The target is the CRISPR system Cms protein Csm2 from Archaea, possibly one domain of it. The binder is an antibody Fv with a heavy chain (HC) and a light chain (LC). Residues are numbered sequentially along each chain shown, not by an antibody scheme.

Target sequence: MDRRNIVEKIKKDLPDILAGDSKKLVEDAEDLGELLGKEKREGGTGMTTSQIRNIFSEVKKMEFDKYKIELLRPKLAYTAGRHREVLPLQEVLDEAIKEIDDDEGKFDRFKDFFEAIVAYHRKWGKD

Starting design, heavy then light chain: VH: EVKLLESGPGLVQPSQTLSLTCTVSGFSLTDYGVSWVRQPPGKGLEWIAAIDWDGDKDYNSALKSRLSINRDTSKSQVFLKMNSLQTEDTAIYFCTRSSEFGSFDYWGPGTMVTVSS VL: DIQMTQSPPSLSASLGDKVTITCQASQDAQNLLAWYQQKPGKAPRQLIRYVSILELGTPSRFSGSGSGRDFSFSISNVASEDIASYYCLQLYMGSTFGAGTKLEIK

Folding the sequences together gives this model.
């Protein structure tokens, strides 16, 4: 599945993932983790382990706060605009944040999803 | 207090290389990026180059082949070089600090560069 | 690169009017959009970041809105101190200013 098709499938799945579909959460996190972690010559984007951990560490610490969660969106977009290897992550997370809206349970599952992406990225990613 | 100050040659001849320095105080270059923006007399603003807090560089695509941006974080200085100057490069050159969202929150007063025979 | 089309290039308003300036991006700018005021002979001043967030010290009669590719900036109750040029700036893919709008008071 090419890069665009993977991202669009995951975006379509996000409502189910954030509503609690653990099978889709794990399957899509694995696919995205592989896409981000593989080197460009292997069909990935080459996002490093340090890059994804740095972004996740900020999200991991966050408590549910609709305003602060919304401000993640410009931060992710700015990072991806300067580090093109981050673009698939930014697109997926941006759509996921919109799906959270004012739902704390969806925010919890958003963090679970991002953590799973980080875990699967480790299989492929370089420092 | 956050400050930025541009310094440069003022008058240069066509085909020469422009060298500009932005000296900053009140913040660390390892915490915030700096951009260069120019404004020809009577015209609008044009972003030309940036160096971010992590040292990543970005250039206006129309000018990229003539530009080089660098920094010395220990001296709190950012440097811009522009090769092959033309009269159309006559402008006020500003340096500005990138905020947490990348927008430009603090500006220097600008330095006028005139490219003339 | 993202191109920014700003309109109108100039405005003439009476004191107390509401004025609106628009910027259109050539592609989705991810709401990384700011608005600047520049008075003659001065460096630009940031008024608004992230489409609609007023900077500290920006009067509440200034506002921004929009999303995606289409953005607006408005001044309610225009005052004489608002005589300036106004610019949008996108920050998503590189950085691109709009061409600017000169506001005059008649």

The site is mostly helical and chemically mixed. Target residues L71, P74, A77, Y78, G81 and L87 offer greasy or aromatic surface, while K75, R82, R84 and H83 bring basic character close by. A binder has to cover the first group without stranding polar atoms, and answer the second with well-placed acids. In the starting model, LC L32, Y50 and Y92 and HC F101 cover the apolar part. HC D52 pairs with R82 and hydrogen-bonds to Y78, HC D56 hydrogen-bonds to H83, and LC Q30 reaches Q90. No design described here has been made or tested in a laboratory; structures and binding effects alike are computed.

### Candidate 1: LC I53→Y

The starting design is the first parent. I53 sits in CDR-L2, at most grazing target residues Y67 and L71. The change swaps a branched aliphatic side chain for a larger aromatic one with a hydroxyl.

The predicted outcome of I53→Y is no real change in binding to the target, so the parent stays. Y53 does pack against Y67 and L71 in the model. The added contact is probably too peripheral to matter much.

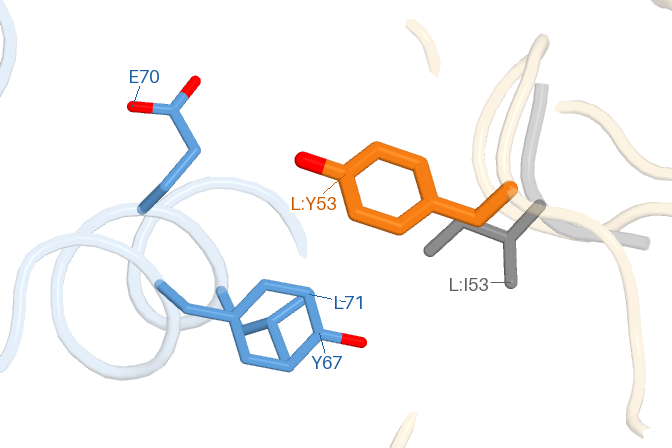
Close-up of LC I53→Y near target residues Y67, E70 and L71, with the old side chain in gray, the new one in orange and the target in blue. Throughout, dashed lines are the polar contacts of just the one model drawn; the text follows the consensus of the predictions, so the two can differ.

### Candidate 2: LC Y92→L

Y92 is in CDR-L3, where its ring lies against target residues A77 and G81. Leucine keeps the position apolar but removes the aromatic ring.

Looked at Y92→L today. Predicted call: reduces binding, and by a wide margin. The parent is kept. The model finds no placement of L92 it can trust, so there are no new contacts to interpret. The likely loss is the broad, flat surface that an aromatic ring lays over small residues.

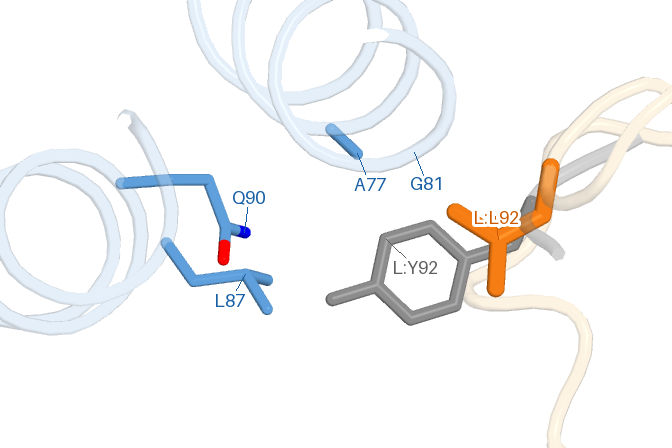
Close-up of LC Y92→L near target residues A77, G81, L87 and Q90.

### Candidate 3: HC D52→S

D52, in CDR-H2, hydrogen-bonds to target Y78 and forms a salt bridge with target R82. Serine is smaller and uncharged, so it cannot replace that salt bridge.

Here's my read on D52→S: probably a gain in affinity, and this variant becomes the parent. S52 itself holds no steady target contact. Instead, HC D58 now pairs with R82, and LC S95 hydrogen-bonds to it. A plausible reason is that R82 is served as well by these partners, with less negative charge crowded into CDR-H2.

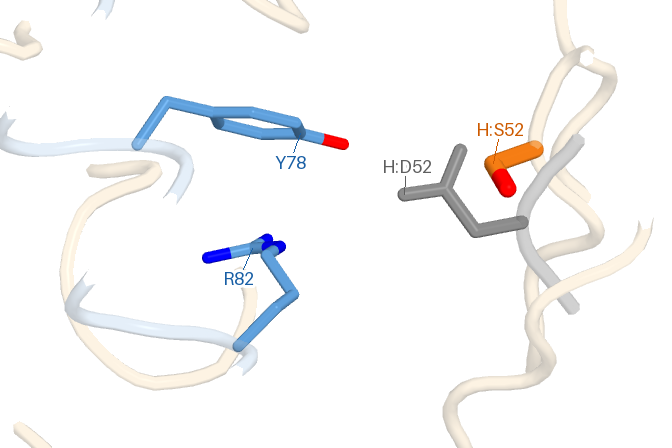
Close-up of HC D52→S near target residues Y78 and R82.

### Candidate 4: LC Q30→N

Q30 in CDR-L1 packs on target A77 and hydrogen-bonds to target Q90. Asparagine carries the same amide on a shorter side chain.

Predicted interface score for Q30→N against the target: likely worse than that of the running best, which remains the parent. N30 still packs on A77, but the hydrogen bond to Q90 is gone. The chemistry is unchanged, so reach is the probable problem.

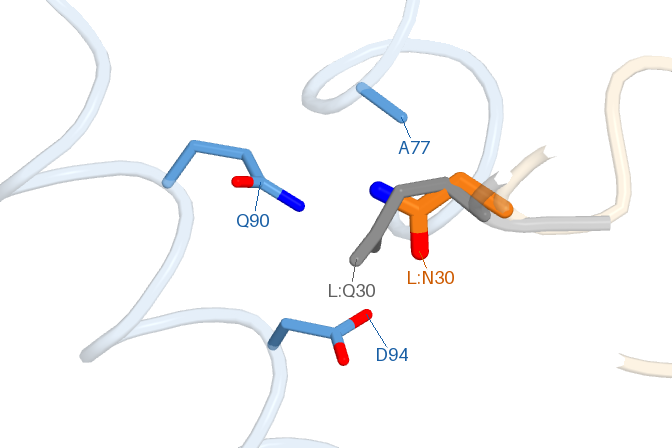
Close-up of LC Q30→N near target residues A77, Q90 and D94.

### Candidate 5: LC Y92→A

This returns to Y92, which in the current parent packs on target A77 and G81 while its backbone hydrogen-bonds to target R82. Alanine strips the side chain back to a methyl group.

Y92→A vs. the parent (predicted binding): a large advantage to the parent, which is carried forward. No reliable pose emerges for A92. Most of the apolar surface at this position has been removed, which probably leaves A77 and G81 poorly covered.

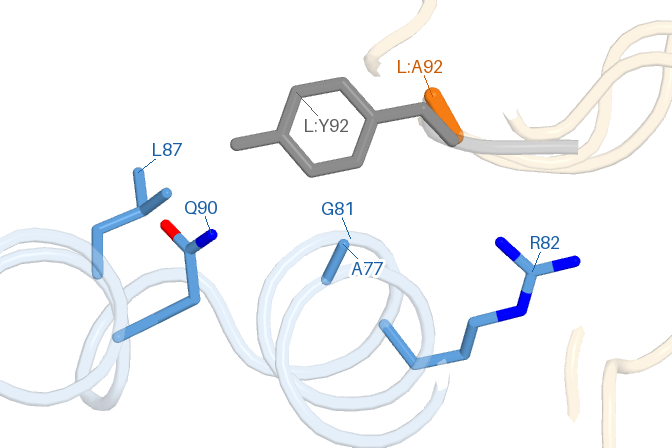
Close-up of LC Y92→A near target residues A77, G81, R82, L87 and Q90.

### Candidate 6: LC L91→Y

L91 neighbors Y92 in CDR-L3. Its recorded contact is a hydrogen bond from its backbone to target R82, which in principle any side chain could allow. Tyrosine brings more bulk and a hydroxyl.

The modelled interaction between the target and the L91→Y variant suffers badly, and the parent stands. The new residue has no dependable position in the model. The contacts do not explain the size of the drop; added bulk disturbing the loop is one possibility.

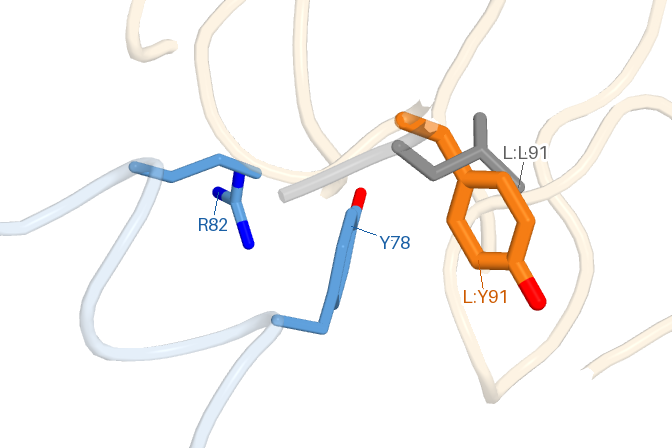
Close-up of LC L91→Y near target residues Y78 and R82.

### Candidate 7: LC L32→S

L32 in CDR-L1 packs on target P74, A77 and Y78, in the middle of the greasy patch. Serine is both smaller and polar.

The predicted outcome of L32→S is a large loss of binding to the target, so the parent does not change. S32 cannot be placed with confidence. The simplest inference is that a small hydroxyl side chain gives up the hydrophobic cover these three residues need.

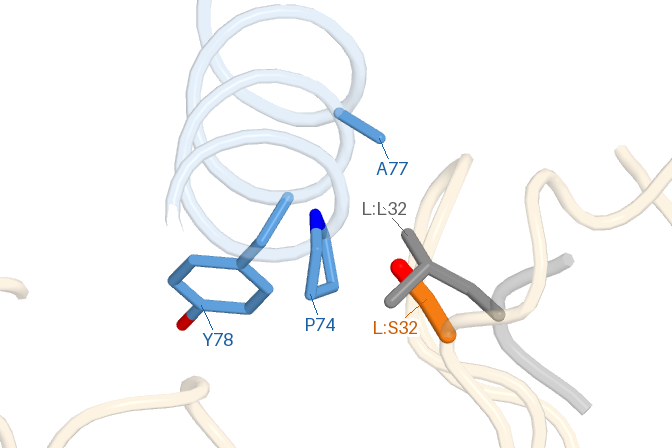
Close-up of LC L32→S near target residues P74, A77 and Y78.

### Candidate 8: LC Y92→W

Here Y92, still packed on target A77 and G81 with its backbone bonded to R82, gives way to the largest aromatic side chain.

Looked at Y92→W today. Predicted call: does nothing to binding, and Y92 stays in the parent. W92 keeps the old contacts and adds packing on target A80 and L87. HC E100 also gains a salt bridge with target K75, but LC Q30 loses its packing on A77. The wider ring system probably gains surface at the expense of its neighbor.

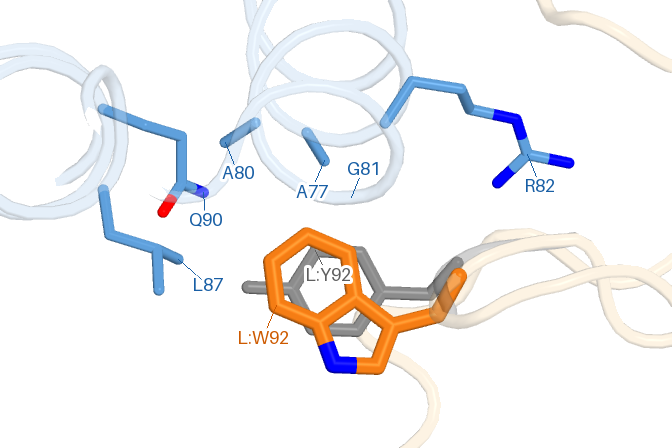
Close-up of LC Y92→W near target residues A77, A80, G81, R82, L87 and Q90.

### Candidate 9: LC Y92→F

Phenylalanine keeps tyrosine's ring and drops only the hydroxyl. The starting contacts are the same: packing on target A77 and G81, and the backbone hydrogen bond to R82.

Here's my read on Y92→F: probably a gain in affinity, and F92 enters the parent. All the earlier contacts survive, and the ring now also packs on target L87. Tyrosine's hydroxyl has no recorded partner here, so a purely apolar ring likely suits these surroundings better.

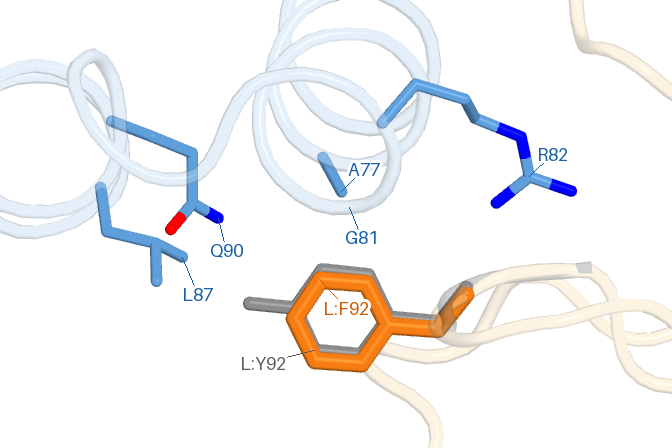
Close-up of LC Y92→F near target residues A77, G81, R82, L87 and Q90.

### Candidate 10: LC N31→L

N31 in CDR-L1 makes no steady contact with the target. Leucine replaces its amide with an apolar side chain.

Predicted interface score for N31→L against the target: likely equal to that of the running best, so N31 stays. L31 packs on target R73 and P74, while HC F101 loses its own packing on P74. One apolar contact seems to be traded for another.

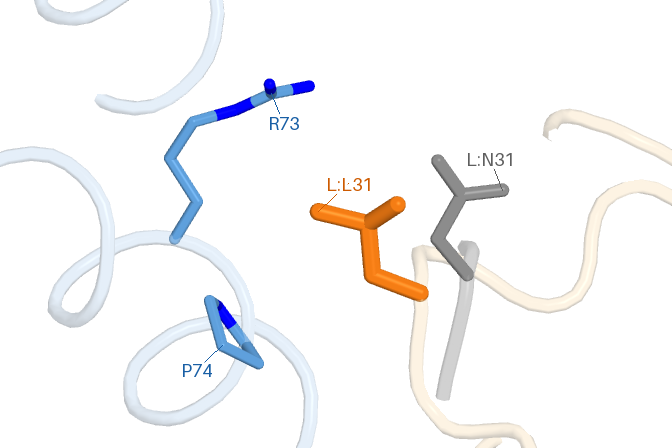
Close-up of LC N31→L near target residues R73 and P74.

### Candidate 11: HC S98→E

S98 lies in CDR-H3 with no steady target contact. Glutamate puts a longer, negatively charged side chain there.

S98→E vs. the parent (predicted binding): a large advantage to the variant, which becomes the new parent. E98 forms a salt bridge with target R82, and both packs on and hydrogen-bonds to target Y78. HC W53 now packs on Y78, T79 and R82, while the backbone hydrogen bonds from LC L91 and F92 to R82 disappear. Opposite charge at R82 is the likely driver, perhaps helped by W53.

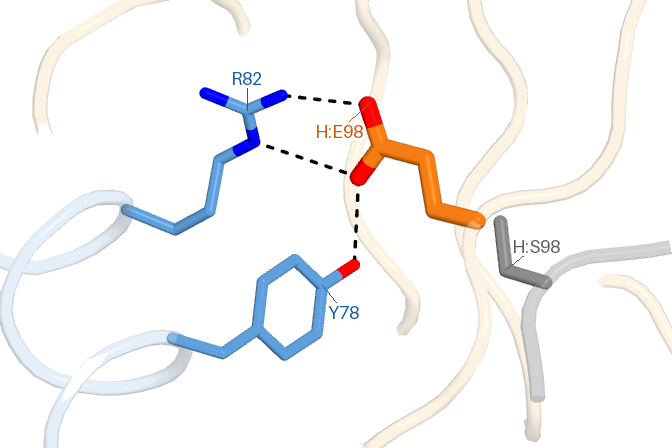
Close-up of HC S98→E near target residues Y78 and R82.

### Candidate 12: HC E100→W

E100, also in CDR-H3, forms a salt bridge with target K75. Tryptophan exchanges that charge for a large aromatic surface.

The modelled interaction between the target and the E100→W variant suffers badly, and E100 is retained. W100 packs on K75 but cannot neutralize it, and HC D56 loses its hydrogen bond to target H83. Losing the charge pair is the probable main cost.

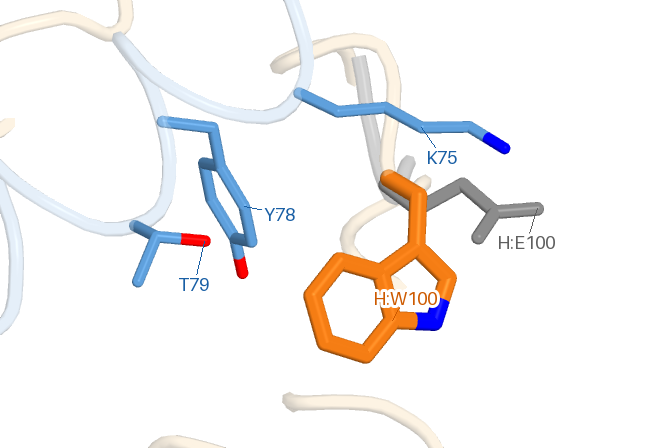
Close-up of HC E100→W near target residues K75, Y78 and T79.

### Candidate 13: HC E98→W

E98 now holds the salt bridge with target R82 and both contacts with Y78. Tryptophan tests whether aromatic bulk can do the same work.

The predicted outcome of E98→W is a large loss of binding to the target; the parent keeps E98. W98 still hydrogen-bonds to Y78 and packs on both Y78 and R82. The backbone bonds from LC L91 and F92 to R82 return, but HC W53 loses its packing on Y78, T79 and R82. Contact without negative charge appears to be a poor substitute.

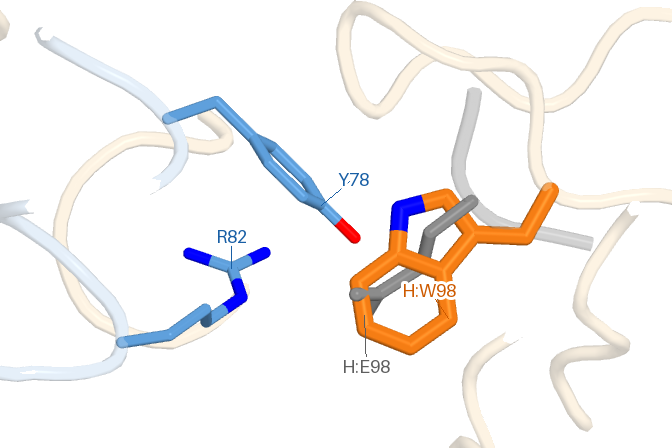
Close-up of HC E98→W near target residues Y78 and R82.

### Candidate 14: HC E98→H

The same glutamate, with the same contacts to Y78 and R82, is exchanged for histidine, which is polar but not acidic.

Looked at E98→H today. Predicted call: reduces binding. E98 remains in the parent. H98 only grazes Y78, and W53 again loses its packing, although the two light-chain backbone bonds to R82 come back. Histidine cannot offer the negative charge that R82 favors.

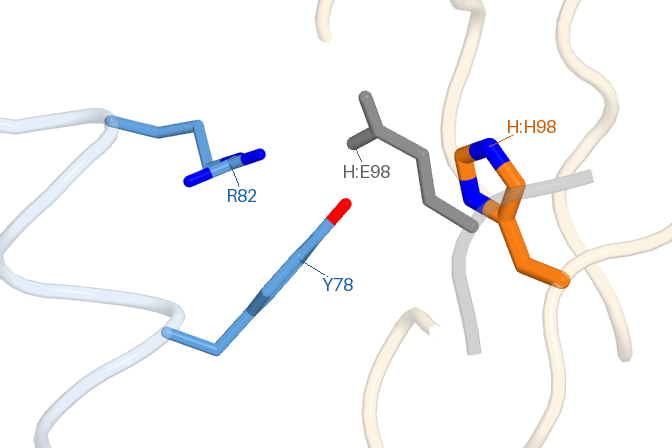
Close-up of HC E98→H near target residues Y78 and R82.

### Candidate 15: HC S35→D

S35 in CDR-H1 makes only marginal contact with target R82. Aspartate adds a negative charge near that arginine.

Here's my read on S35→D: probably a loss in affinity, so S35 is kept. D35 finds no steady target contact. Meanwhile HC D56 loses its hydrogen bond to H83, and HC D58 its salt bridge with R82. An acid with no partner of its own probably costs more than it returns.

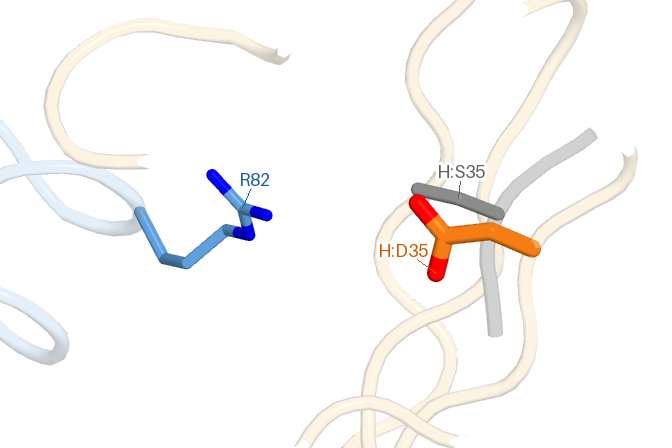
Close-up of HC S35→D near target residue R82.

### Candidate 16: HC S52→D

This puts aspartate back at position 52 in CDR-H2, now with E98 present. S52 has only a slight contact with target R82.

Predicted interface score for S52→D against the target: likely far worse than that of the running best, and S52 stays. D52 touches R82 no more firmly than serine did, and W53 loses its packing on Y78, T79 and R82. With E98 and D58 already paired to R82, another acid may add repulsion without adding a bond.

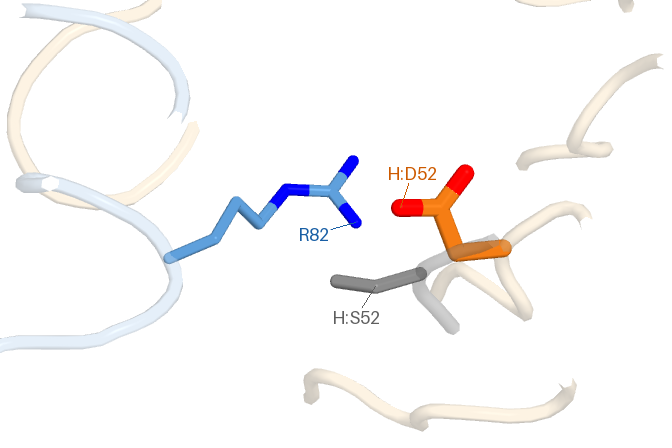
Close-up of HC S52→D near target residue R82.

### Where the design stands

The overall best is the parent from candidate 11, which carries HC D52→S, LC Y92→F and HC S98→E. It is predicted to bind far better than the starting design.

Final design, heavy then light chain: VH: EVKLLESGPGLVQPSQTLSLTCTVSGFSLTDYGVSWVRQPPGKGLEWIAAISWDGDKDYNSALKSRLSINRDTSKSQVFLKMNSLQTEDTAIYFCTRESEFGSFDYWGPGTMVTVSS VL: DIQMTQSPPSLSASLGDKVTITCQASQDAQNLLAWYQQKPGKAPRQLIRYVSILELGTPSRFSGSGSGRDFSFSISNVASEDIASYYCLQLFMGSTFGAGTKLEIK

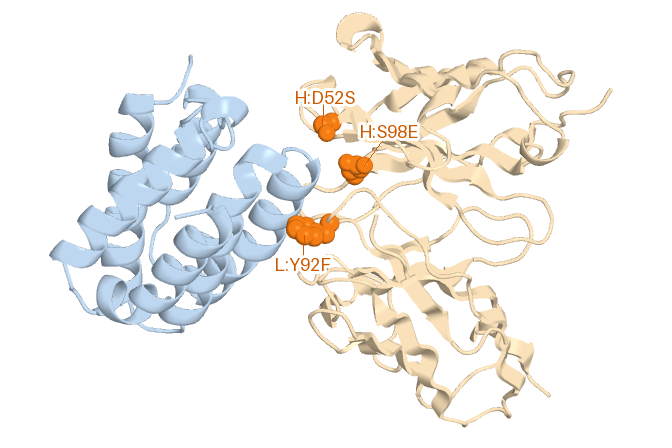
The whole final complex, with the target in pale blue, the binder in pale orange and the side chains that differ from the start as orange spheres.

### What this target wants from a binder

The predictions favor apolar cover over P74, A77, Y78, G81 and L87, with acids placed selectively around it. At LC 92 they favor an aromatic ring: phenylalanine improves on tyrosine, tryptophan only matches tyrosine, and leucine and alanine fall far behind. LC 32 should stay leucine rather than serine, and LC 91 leucine rather than tyrosine, though the reason at 91 is unclear. LC 30 favors glutamine, long enough to reach Q90.

On the basic side, HC 98 favors glutamate facing R82 and Y78; serine, tryptophan and histidine all do worse there. HC E100 opposite K75 is worth keeping, though only tryptophan has been tried in its place. More acid is not automatically better: aspartate is unfavorable at HC 35, and at HC 52 it loses to serine both with and without E98. LC 53 and LC 31 look tolerant, so new contacts there promise little. The main things to avoid are shrinking the apolar core, replacing a paired acid with bulk, and adding charge near R82 without a clear partner.